# Mutating an antibody Fv against a cupin domain protein

The target is an (S)-ureidoglycine aminohydrolase cupin domain-containing protein from Alphaproteobacteria, possibly just one domain of it.

Target sequence: MAAIRIRSGEAFDALGEGKPVPAPIGEPVSQVRSMSQTSASASTSRCGVWECTPGRWRRQVTQAEFCHFLEGDCVFQPDDGEPIAIAAGDIVYFPENSSGVWDIRSTSRKVFVLFDESRRA

Starting Fv, with the heavy chain (HC) and light chain (LC) each numbered sequentially: VH: QVQLVQSGAEVKKPGASVKVSCKASGYTFTRFGLNWMRQAPGQGLEWMGWIRSRSGSATYADKFQGRVTFTLDTSISTAYMELSRLRSDDTAVYYCARMMSFEDKSAGFKWGQGTLVTVSS VL: DVVMTQSPLSLPVTLGQPASISCRSSQSPLQSLTPLRVHWYLQKPGQSPQLLIYLNSYRDWGVPDRFSGSGSGTDFTLKISRVEAEDVGVYYCMQFSNSPRTFGQGTKLEIK

A model of the two together, with the target as the first chain:
């Protein structure tokens, strides 16, 4: 397995057309552009870049996620906790099966790693 | 419509216990936690704790630890707050409130109508 | 427990004039990596509290834009640019960064 280097500026510039989020709540409907890589064909771990336009939508990711927001203004509302305001520069860790709703208030960008916590048991 | 309907007013003597019910409708009961608050006559709001509707796990404010118990009956979408060893300064309106959610138009807590508990000798 | 101190506790305002309510936390900023945030509630006469502002500055759905929130660190402010008759009630700030969640004492807004 080799190290993966992503130049985030180049990765964001190479992103294609946005796609509507899978579980939107009202309008506007957030559009997501993203790119990810895996270290091996059998691996479920991925890293990459992500951009999301304003809107509210239910987060669909079940893997654990470590991410660093590069720009934007958004709020994550966990189903079982208080809302989390996220600004540029912030680090967020989502445990496996985190459930909740995004409120993307301005176009937001992050770098991320998705991974399985239970895999190392 | 999200609704929380509480049981009716109660009059108790010091030393007794009271159990207030909170019946929820208009949402998936096990998805969101419930807060319990109280408000003594002419006074401000006081948070008593919360219960996670999925697990039944409760967190109590230290002031009430050992005297308050939160329970659930998920089959009828109902939460309960029981306060024991009542004192006259427990006279208050008791509120249940569902956790904040961006899935509703108004994101704020959805509050019950309140239950007046009067403790007098 | 984190104490939230509101000022003023009583706020008589002439209709159409601005109003400002402050809320100060007893929590030192040096004690947490996570910034303290507040929600603002209005309890109108005879009603349960309702959310106005969340996370210091975001208006809830249906809240008029004459309401605004600001602040950081330990000092938070709710402003009403022009008070209307329907704004009468008791305003509370609430912190939720620390257990127990705690409310300020309330500010009673009245039209004079």
């Amino acid at each position: 397995m080799a190290a993966i280097r992503i130049r985030s500026g180049e990765a964001f510039d190479a992103l294609g057309e946005g796609k509507p989020v899978p579980a939107p709540i009202g309008e506007p409907v957030s559009q997501v552009r993203s790119m990810s890589q895996t270290s091996a064909s059998a691996s479920t771990s991925r890293c990459g870049v992500w951009e999301c336009t304003p809107g509210r939508w239910r987060r669909q990711v079940t893997q654990a996620e470590f991410c660093h927001f590069l720009e934007g203004d958004c709020v994550f509302q966990p189903d079982d906790g208080e809302p989390i305001a996220i600004a540029a520069g912030d680090i967020v860790y989502f445990p496996e099966n985190s459930s909740g709703v995004w409120d993307i208030r301005s176009t937001s960008r992050k770098v991320f790693v998705l991974f399985d916590e239970s895999r190392r048991a | 419509q999200v609704q929380l309907v509480q049981s009716g007013a109660e009059v108790k003597k010091p030393g007794a216990s009271v159990k207030v019910s909170c019946k929820a409708s208009g949402y998936t009961f096990t998805r969101f936690g419930l807060n319990w608050m109280r408000q003594a006559p002419g006074q401000g709001l006081e948070w008593m704790g919360w219960i996670r509707s999925r697990s039944g796990s409760a967190t109590y404010a230290d002031k009430f630890q050992g005297r308050v118990t939160f329970t659930l009956d998920t089959s009828i979408s109902t939460a309960y707050m029981e306060l024991s060893r009542l004192r006259s300064d427990d006279t208050a309106v008791y509120y249940c409130a569902r956790m904040m959610s961006f899935e509703d138009k108004s994101a704020g807590f959805k509050w019950g109508q309140g239950t007046l508990v009067t403790v007098s000798s | 427990d984190v104490v939230m101190t509101q000022s003023p506790l009583s706020l008589p305002v002439t209709l159409g004039q601005p109003a400002s309510i402050s809320c100060r936390s007893s929590q030192s900023p040096l004690q947490s990596l996570t910034p303290l945030r507040v929600h603002w509630y209005l309890q109108k006469p005879g009603q349960s509290p309702q959310l106005l502002i969340y996370l210091n500055s975001y208006r809830d759905w249906g809240v008029p834009d004459r309401f605004s929130g600001s602040g950081s660190g330990t000092d938070f402010t709710l402003k009403i640019s022009r008070v209307e008759a329907e704004d009468v009630g008791v305003y509370y700030c609430m912190q939720f960064s620390n257990s127990p969640r705690t409310f300020g004492q309330g500010t009673k807004l009245e039209i004079k």

All structures and changes in binding described here are computed predictions, not measurements.

## Round 1: LC Tyr58Phe

The predicted effect of LC Tyr58Phe is negative. In CDR-L2, the tyrosine hydrogen-bonds to target Asp73 and rests against Val75 and Arg105. Phenylalanine lacks the hydroxyl, which suggests that the hydrogen bond matters, although the mutant has no reliable pose to confirm it.

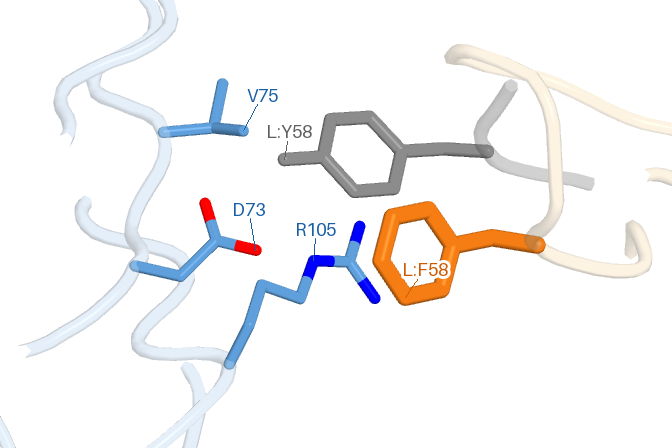
LC Tyr58Phe, with the old side chain in gray, the new one in orange, and target Asp73, Val75 and Arg105 in blue. Each close-up shows one of several predicted models, with close polar atoms joined by dashes; the text counts only contacts that most of the models share.

## Round 2: HC Glu103Asp

HC Glu103Asp also has a negative predicted effect. This CDR-H3 glutamate forms a salt bridge with target Arg58 and lies against Ile25 and Val101. The mutant cannot be placed with confidence, but since aspartate keeps the charge, its shorter reach is the likely problem.

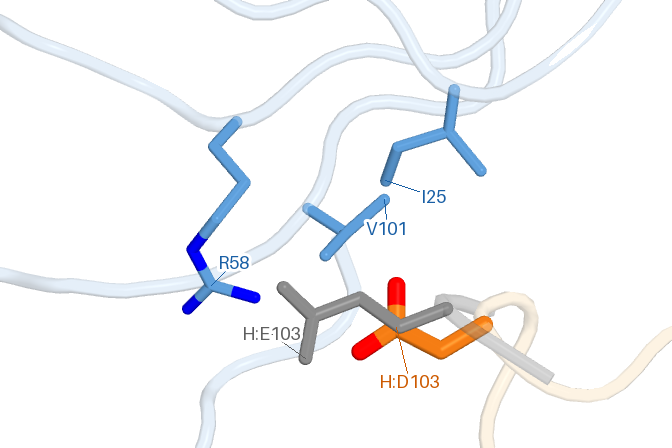
HC Glu103Asp with target Ile25, Arg58 and Val101.

## Round 3: LC Leu55Tyr

For LC Leu55Tyr, the prediction is negative. The CDR-L2 leucine sits on a hydrophobic patch made of target Val75, Pro83 and Ala85. A bulky ring with a polar tip may not fit there, though no dependable model of the mutant complex emerges.

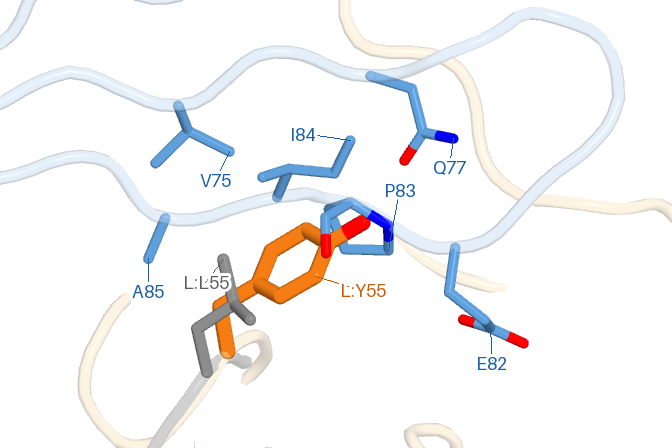
LC Leu55Tyr laid onto the parent's pose, near target Val75, Pro83 and Ala85.

## Round 4: LC Tyr58His

LC Tyr58His comes out negative in the prediction, so the starting Fv remains the parent sequence. Histidine can form hydrogen bonds, but it is shorter than tyrosine and may fail to reach target Asp73 while covering Val75 and Arg105. Its own contacts are unknown because the pose is uncertain.

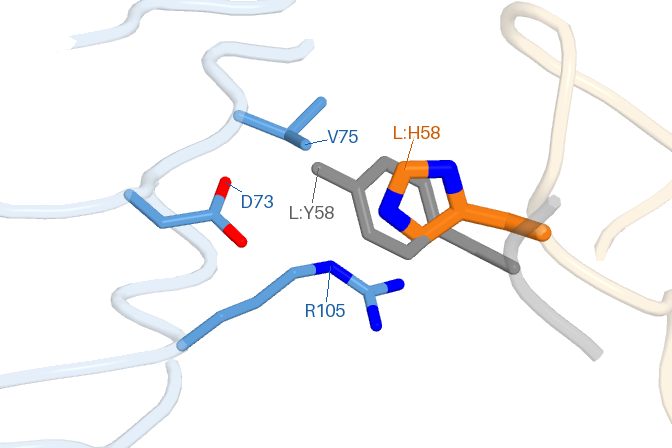
LC Tyr58His with target Asp73, Val75 and Arg105.

## Round 5: HC Gly33Arg

HC Gly33Arg has a large positive predicted effect and enters the parent sequence. The CDR-H1 glycine only grazes target Asp79. Arginine lies along target Asp80, forming a salt bridge to its side chain and a hydrogen bond to its backbone.

Elsewhere, HC Arg31 gains a salt bridge with target Asp79, and the backbones of HC Met100 and Phe102 gain hydrogen bonds to target Gln77, while HC Trp50 loses contact with target Asp80. A long cationic side chain appears to complement this acidic loop, and may help seat CDR-H3 as well.

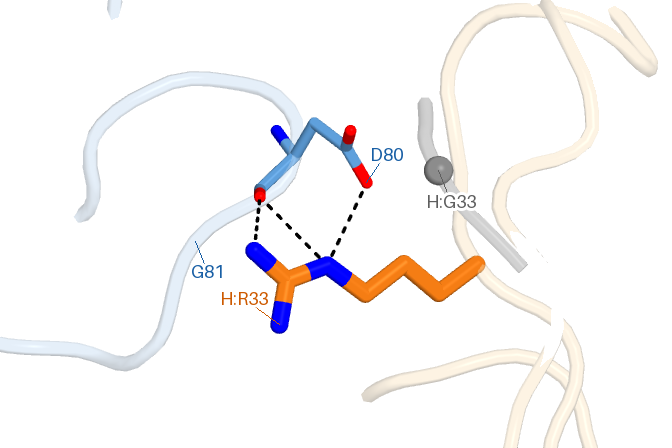
HC Gly33Arg with target Asp80 and Gly81.

## Round 6: LC Tyr58Ile

The computed effect of LC Tyr58Ile is negative. Isoleucine still touches target Arg105 but gives up the hydrogen bond to Asp73 and the packing against Asp73 and Val75. The CDR-H3 backbone bonds to target Gln77 also disappear. Taken with phenylalanine and histidine, this suggests that the site needs both tyrosine's long ring and its hydroxyl.

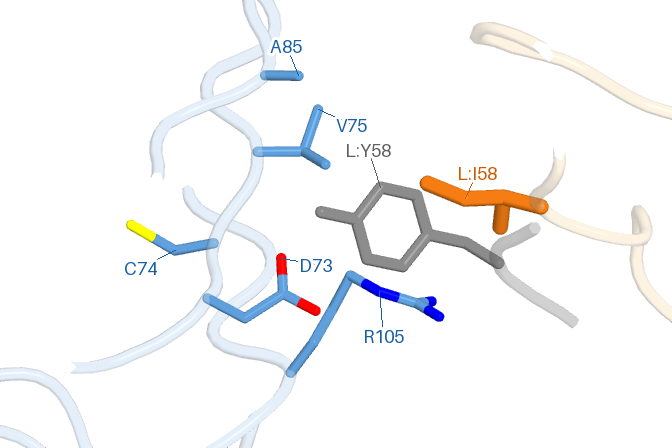
LC Tyr58Ile with target Asp73, Val75, Ala85 and Arg105.

## Round 7: HC Met99Lys

With HC Met99Lys, the predicted effect is negative. This CDR-H3 residue trades a contact with target Gly81 for a salt bridge with Glu82. Meanwhile, HC Met100 loses its hold on target Gln77 and Pro83, and HC Phe102 loses a backbone hydrogen bond to target Arg56. The new charge pair apparently does not repay the disturbance to the loop.

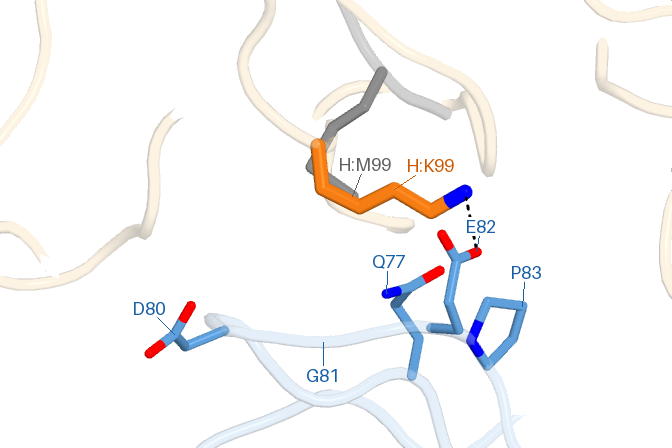
HC Met99Lys with target Gln77, Gly81, Glu82 and Pro83.

## Round 8: LC Asp60Gln

LC Asp60Gln is predicted to have a strongly negative effect. In the parent sequence, this CDR-L2 aspartate forms a salt bridge with target Arg56, whereas neutral glutamine finds no lasting partner. The bridge from HC Arg31 to target Asp79 goes too. Losing the negative charge opposite target Arg56 is the simplest explanation.

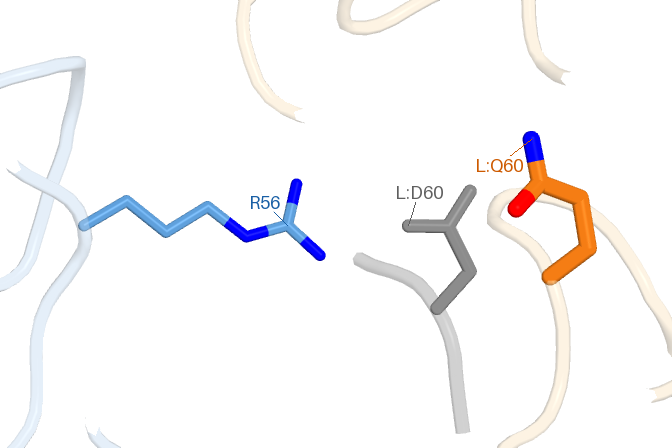
LC Asp60Gln with target Arg56.

## Round 9: LC Phe96Val

The predicted effect of LC Phe96Val is positive, and it joins HC Gly33Arg in the parent sequence. The CDR-L3 phenylalanine presses against target Glu82, which valine hardly reaches, and LC Leu55 also loses contact with target Val75. These losses do not explain the gain. Possibly a smaller side chain leaves the charged glutamate more room and access to water.

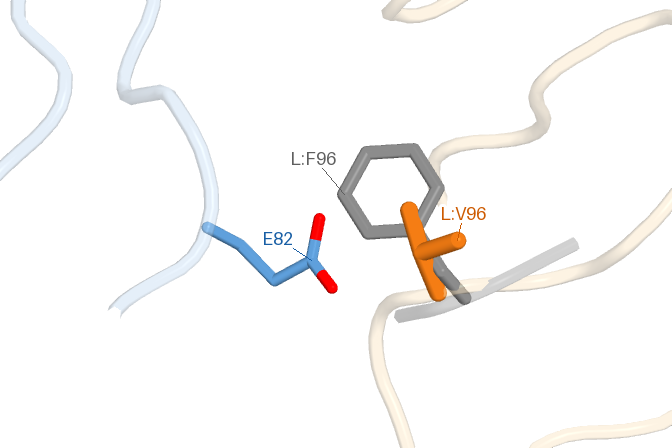
LC Phe96Val with target Glu82.

## Round 10: HC Asp104Asn

HC Asp104Asn gives a large negative predicted effect. The CDR-H3 aspartate only brushes target Arg56, while asparagine hydrogen-bonds to it through the backbone. However, HC Phe102 loses its own backbone bond to that arginine, and HC Glu103 leaves target Ile25 and Val101 and sits near the like-charged Asp79. The aspartate may therefore help hold the loop in position.

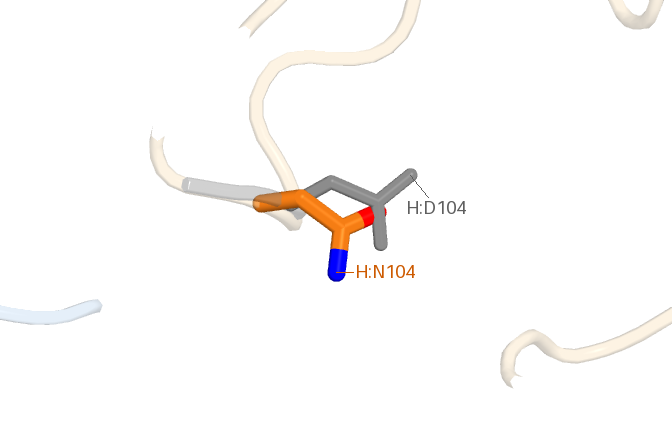
HC Asp104Asn, with no target residue near enough to draw.

## Round 11: HC Phe32Tyr

For HC Phe32Tyr, the predicted effect is positive, so the parent sequence takes it up. In CDR-H1, phenylalanine makes only marginal contact with target Asp80, and tyrosine is similarly peripheral to Arg58 and Asp80. Next door, HC Arg31 gains packing against target Arg58 and Asp79, although HC Phe102 loses its backbone bond to target Arg56. The benefit may be indirect, through the placement of CDR-H1.

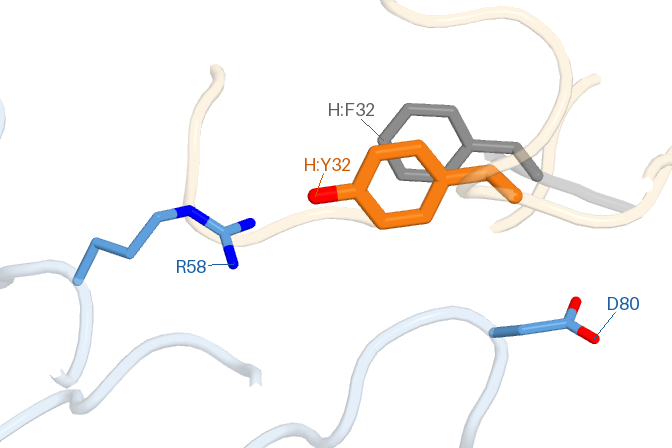
HC Phe32Tyr with target Arg58 and Asp80.

## Round 12: HC Met99Thr

The prediction for HC Met99Thr is strongly negative. Methionine lies against target Asp80 and Gly81, but the short, branched threonine merely skims Glu82. HC Arg33 also loses a backbone hydrogen bond to target Asp80. Together with the lysine result, this points to a need for a long, uncharged side chain.

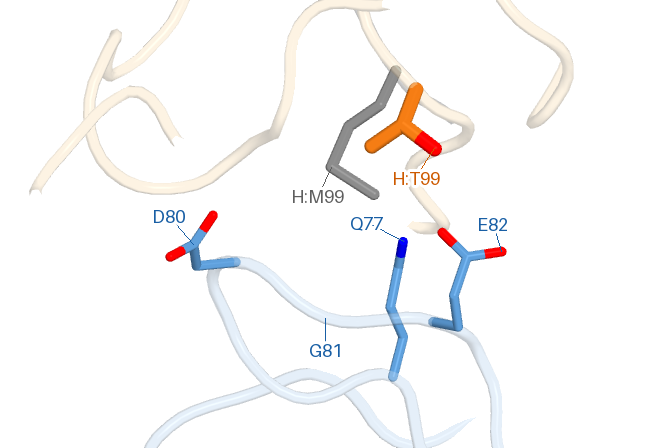
HC Met99Thr with target Asp80, Gly81 and Glu82.

## Round 13: LC Val96Gln

LC Val96Gln has a large negative predicted effect. Glutamine restores close contact with target Glu82, and new polar contacts appear, including a salt bridge from HC Arg33 to that glutamate. On the other hand, LC Tyr54 comes off target Val75 and LC Trp61 comes off target Gly26. Phenylalanine and glutamine both lean on target Glu82 and both trail valine, so staying clear of it seems preferable here.

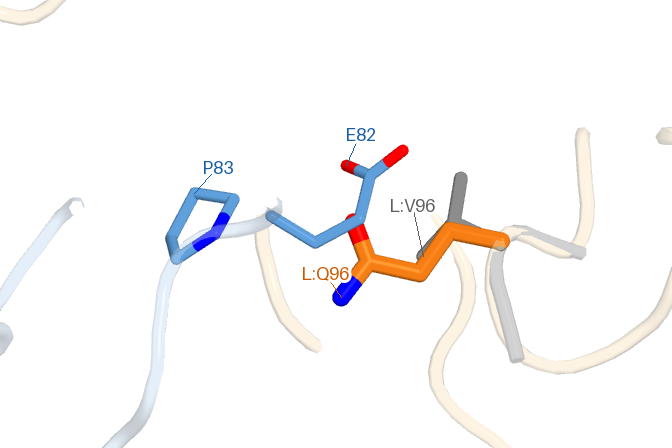
LC Val96Gln with target Glu82 and Pro83.

## Round 14: HC Met100Asn

A strongly negative effect is predicted for HC Met100Asn. The backbone hydrogen bond to target Gln77 survives, but the packing against Pro83 is lost, as is the contact between LC Trp61 and target Gly26. Asparagine is probably too short and polar to cover the proline ring as methionine does.

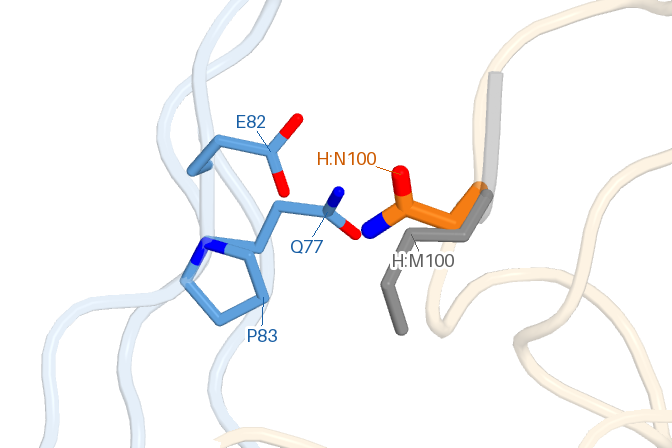
HC Met100Asn with target Gln77, Glu82 and Pro83.

## Round 15: HC Phe102Tyr

The computed effect of HC Phe102Tyr is large and negative. This CDR-H3 phenylalanine nestles among target Arg56, Val75, Gln77, Pro83, Val101 and Asp103, with its backbone bonded to Gln77. The mutant yields no trustworthy pose, but such an enclosed site plausibly has no room for an added hydroxyl.

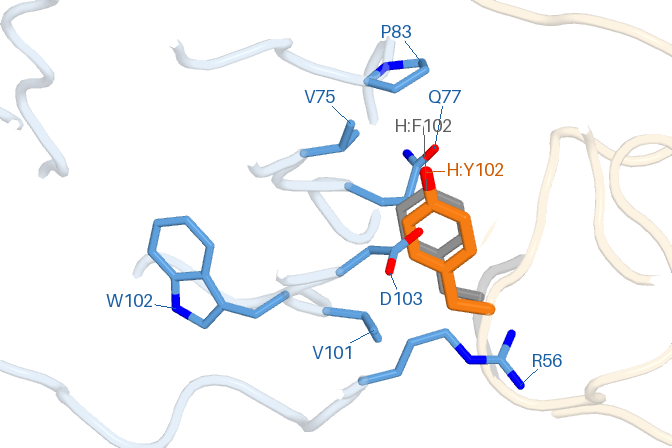
HC Phe102Tyr with target Arg56, Val75, Gln77, Pro83, Val101 and Asp103.

## Round 16: LC Asp60Ser

LC Asp60Ser is strongly negative in the prediction, leaving the parent sequence unchanged. Serine loses the salt bridge to target Arg56 and makes no stable contact in its place. New backbone bonds from HC Phe102 and Asp104 to that arginine do not appear to compensate. As both glutamine and the smaller serine fare badly, charge probably matters more than size.

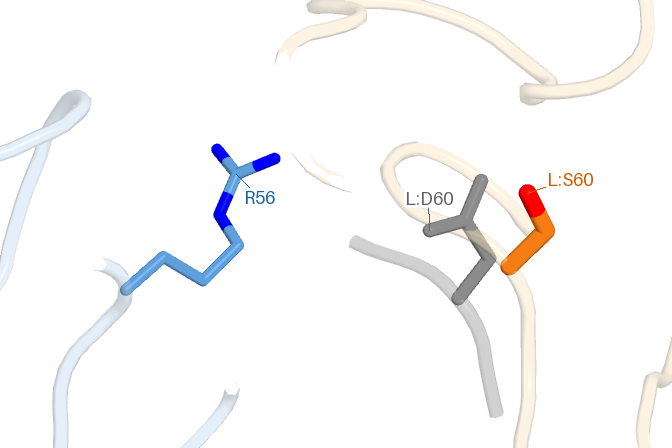
LC Asp60Ser with target Arg56.

## The final design and what the target wants

The best design combines HC Phe32Tyr/Gly33Arg with LC Phe96Val. Its modelled interface is confident, and the predicted effect relative to the start is strongly positive.

Final sequence: VH: QVQLVQSGAEVKKPGASVKVSCKASGYTFTRYRLNWMRQAPGQGLEWMGWIRSRSGSATYADKFQGRVTFTLDTSISTAYMELSRLRSDDTAVYYCARMMSFEDKSAGFKWGQGTLVTVSS VL: DVVMTQSPLSLPVTLGQPASISCRSSQSPLQSLTPLRVHWYLQKPGQSPQLLIYLNSYRDWGVPDRFSGSGSGTDFTLKISRVEAEDVGVYYCMQVSNSPRTFGQGTKLEIK

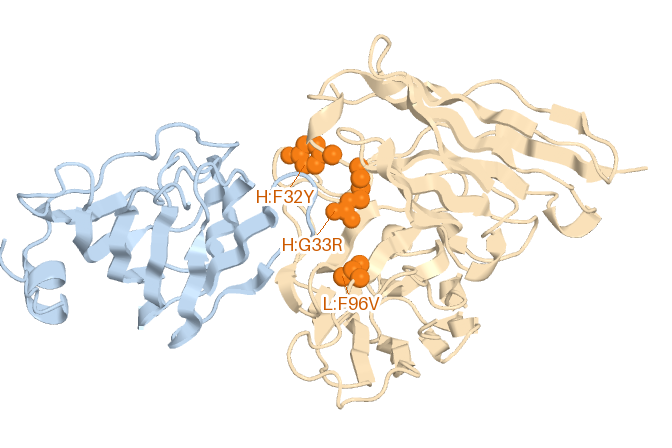
The final complex, with the target in pale blue, the Fv in pale orange and the mutated side chains as orange spheres.

The predictions favor arginines around the target's acidic loop: HC Arg31 at Asp79, HC Arg33 and Arg52 at Asp80, and LC Arg101 at Glu82. The target's own arginines call for acids of sufficient reach, with LC Asp60 facing Arg56 and HC Glu103 facing Arg58.

On the surface around target Val75, Pro83 and Ala85, the models prefer hydrophobic side chains of matching shape, namely HC Phe102, HC Met100 and LC Leu55. They also favor a long, neutral methionine at HC 99 and a tyrosine at LC 58 that can hydrogen-bond to target Asp73. LC Tyr54 and Trp61 add further contacts but are untested by mutation. Where direct contact is slight, HC Tyr32, HC Asp104 and a compact LC Val96 come out ahead.

The predictions argue against neutralizing or shortening the binder's acids at these sites, putting polar groups on the hydrophobic patch, crowding target Glu82 from LC 96, and adding a salt bridge at the expense of neighboring contacts.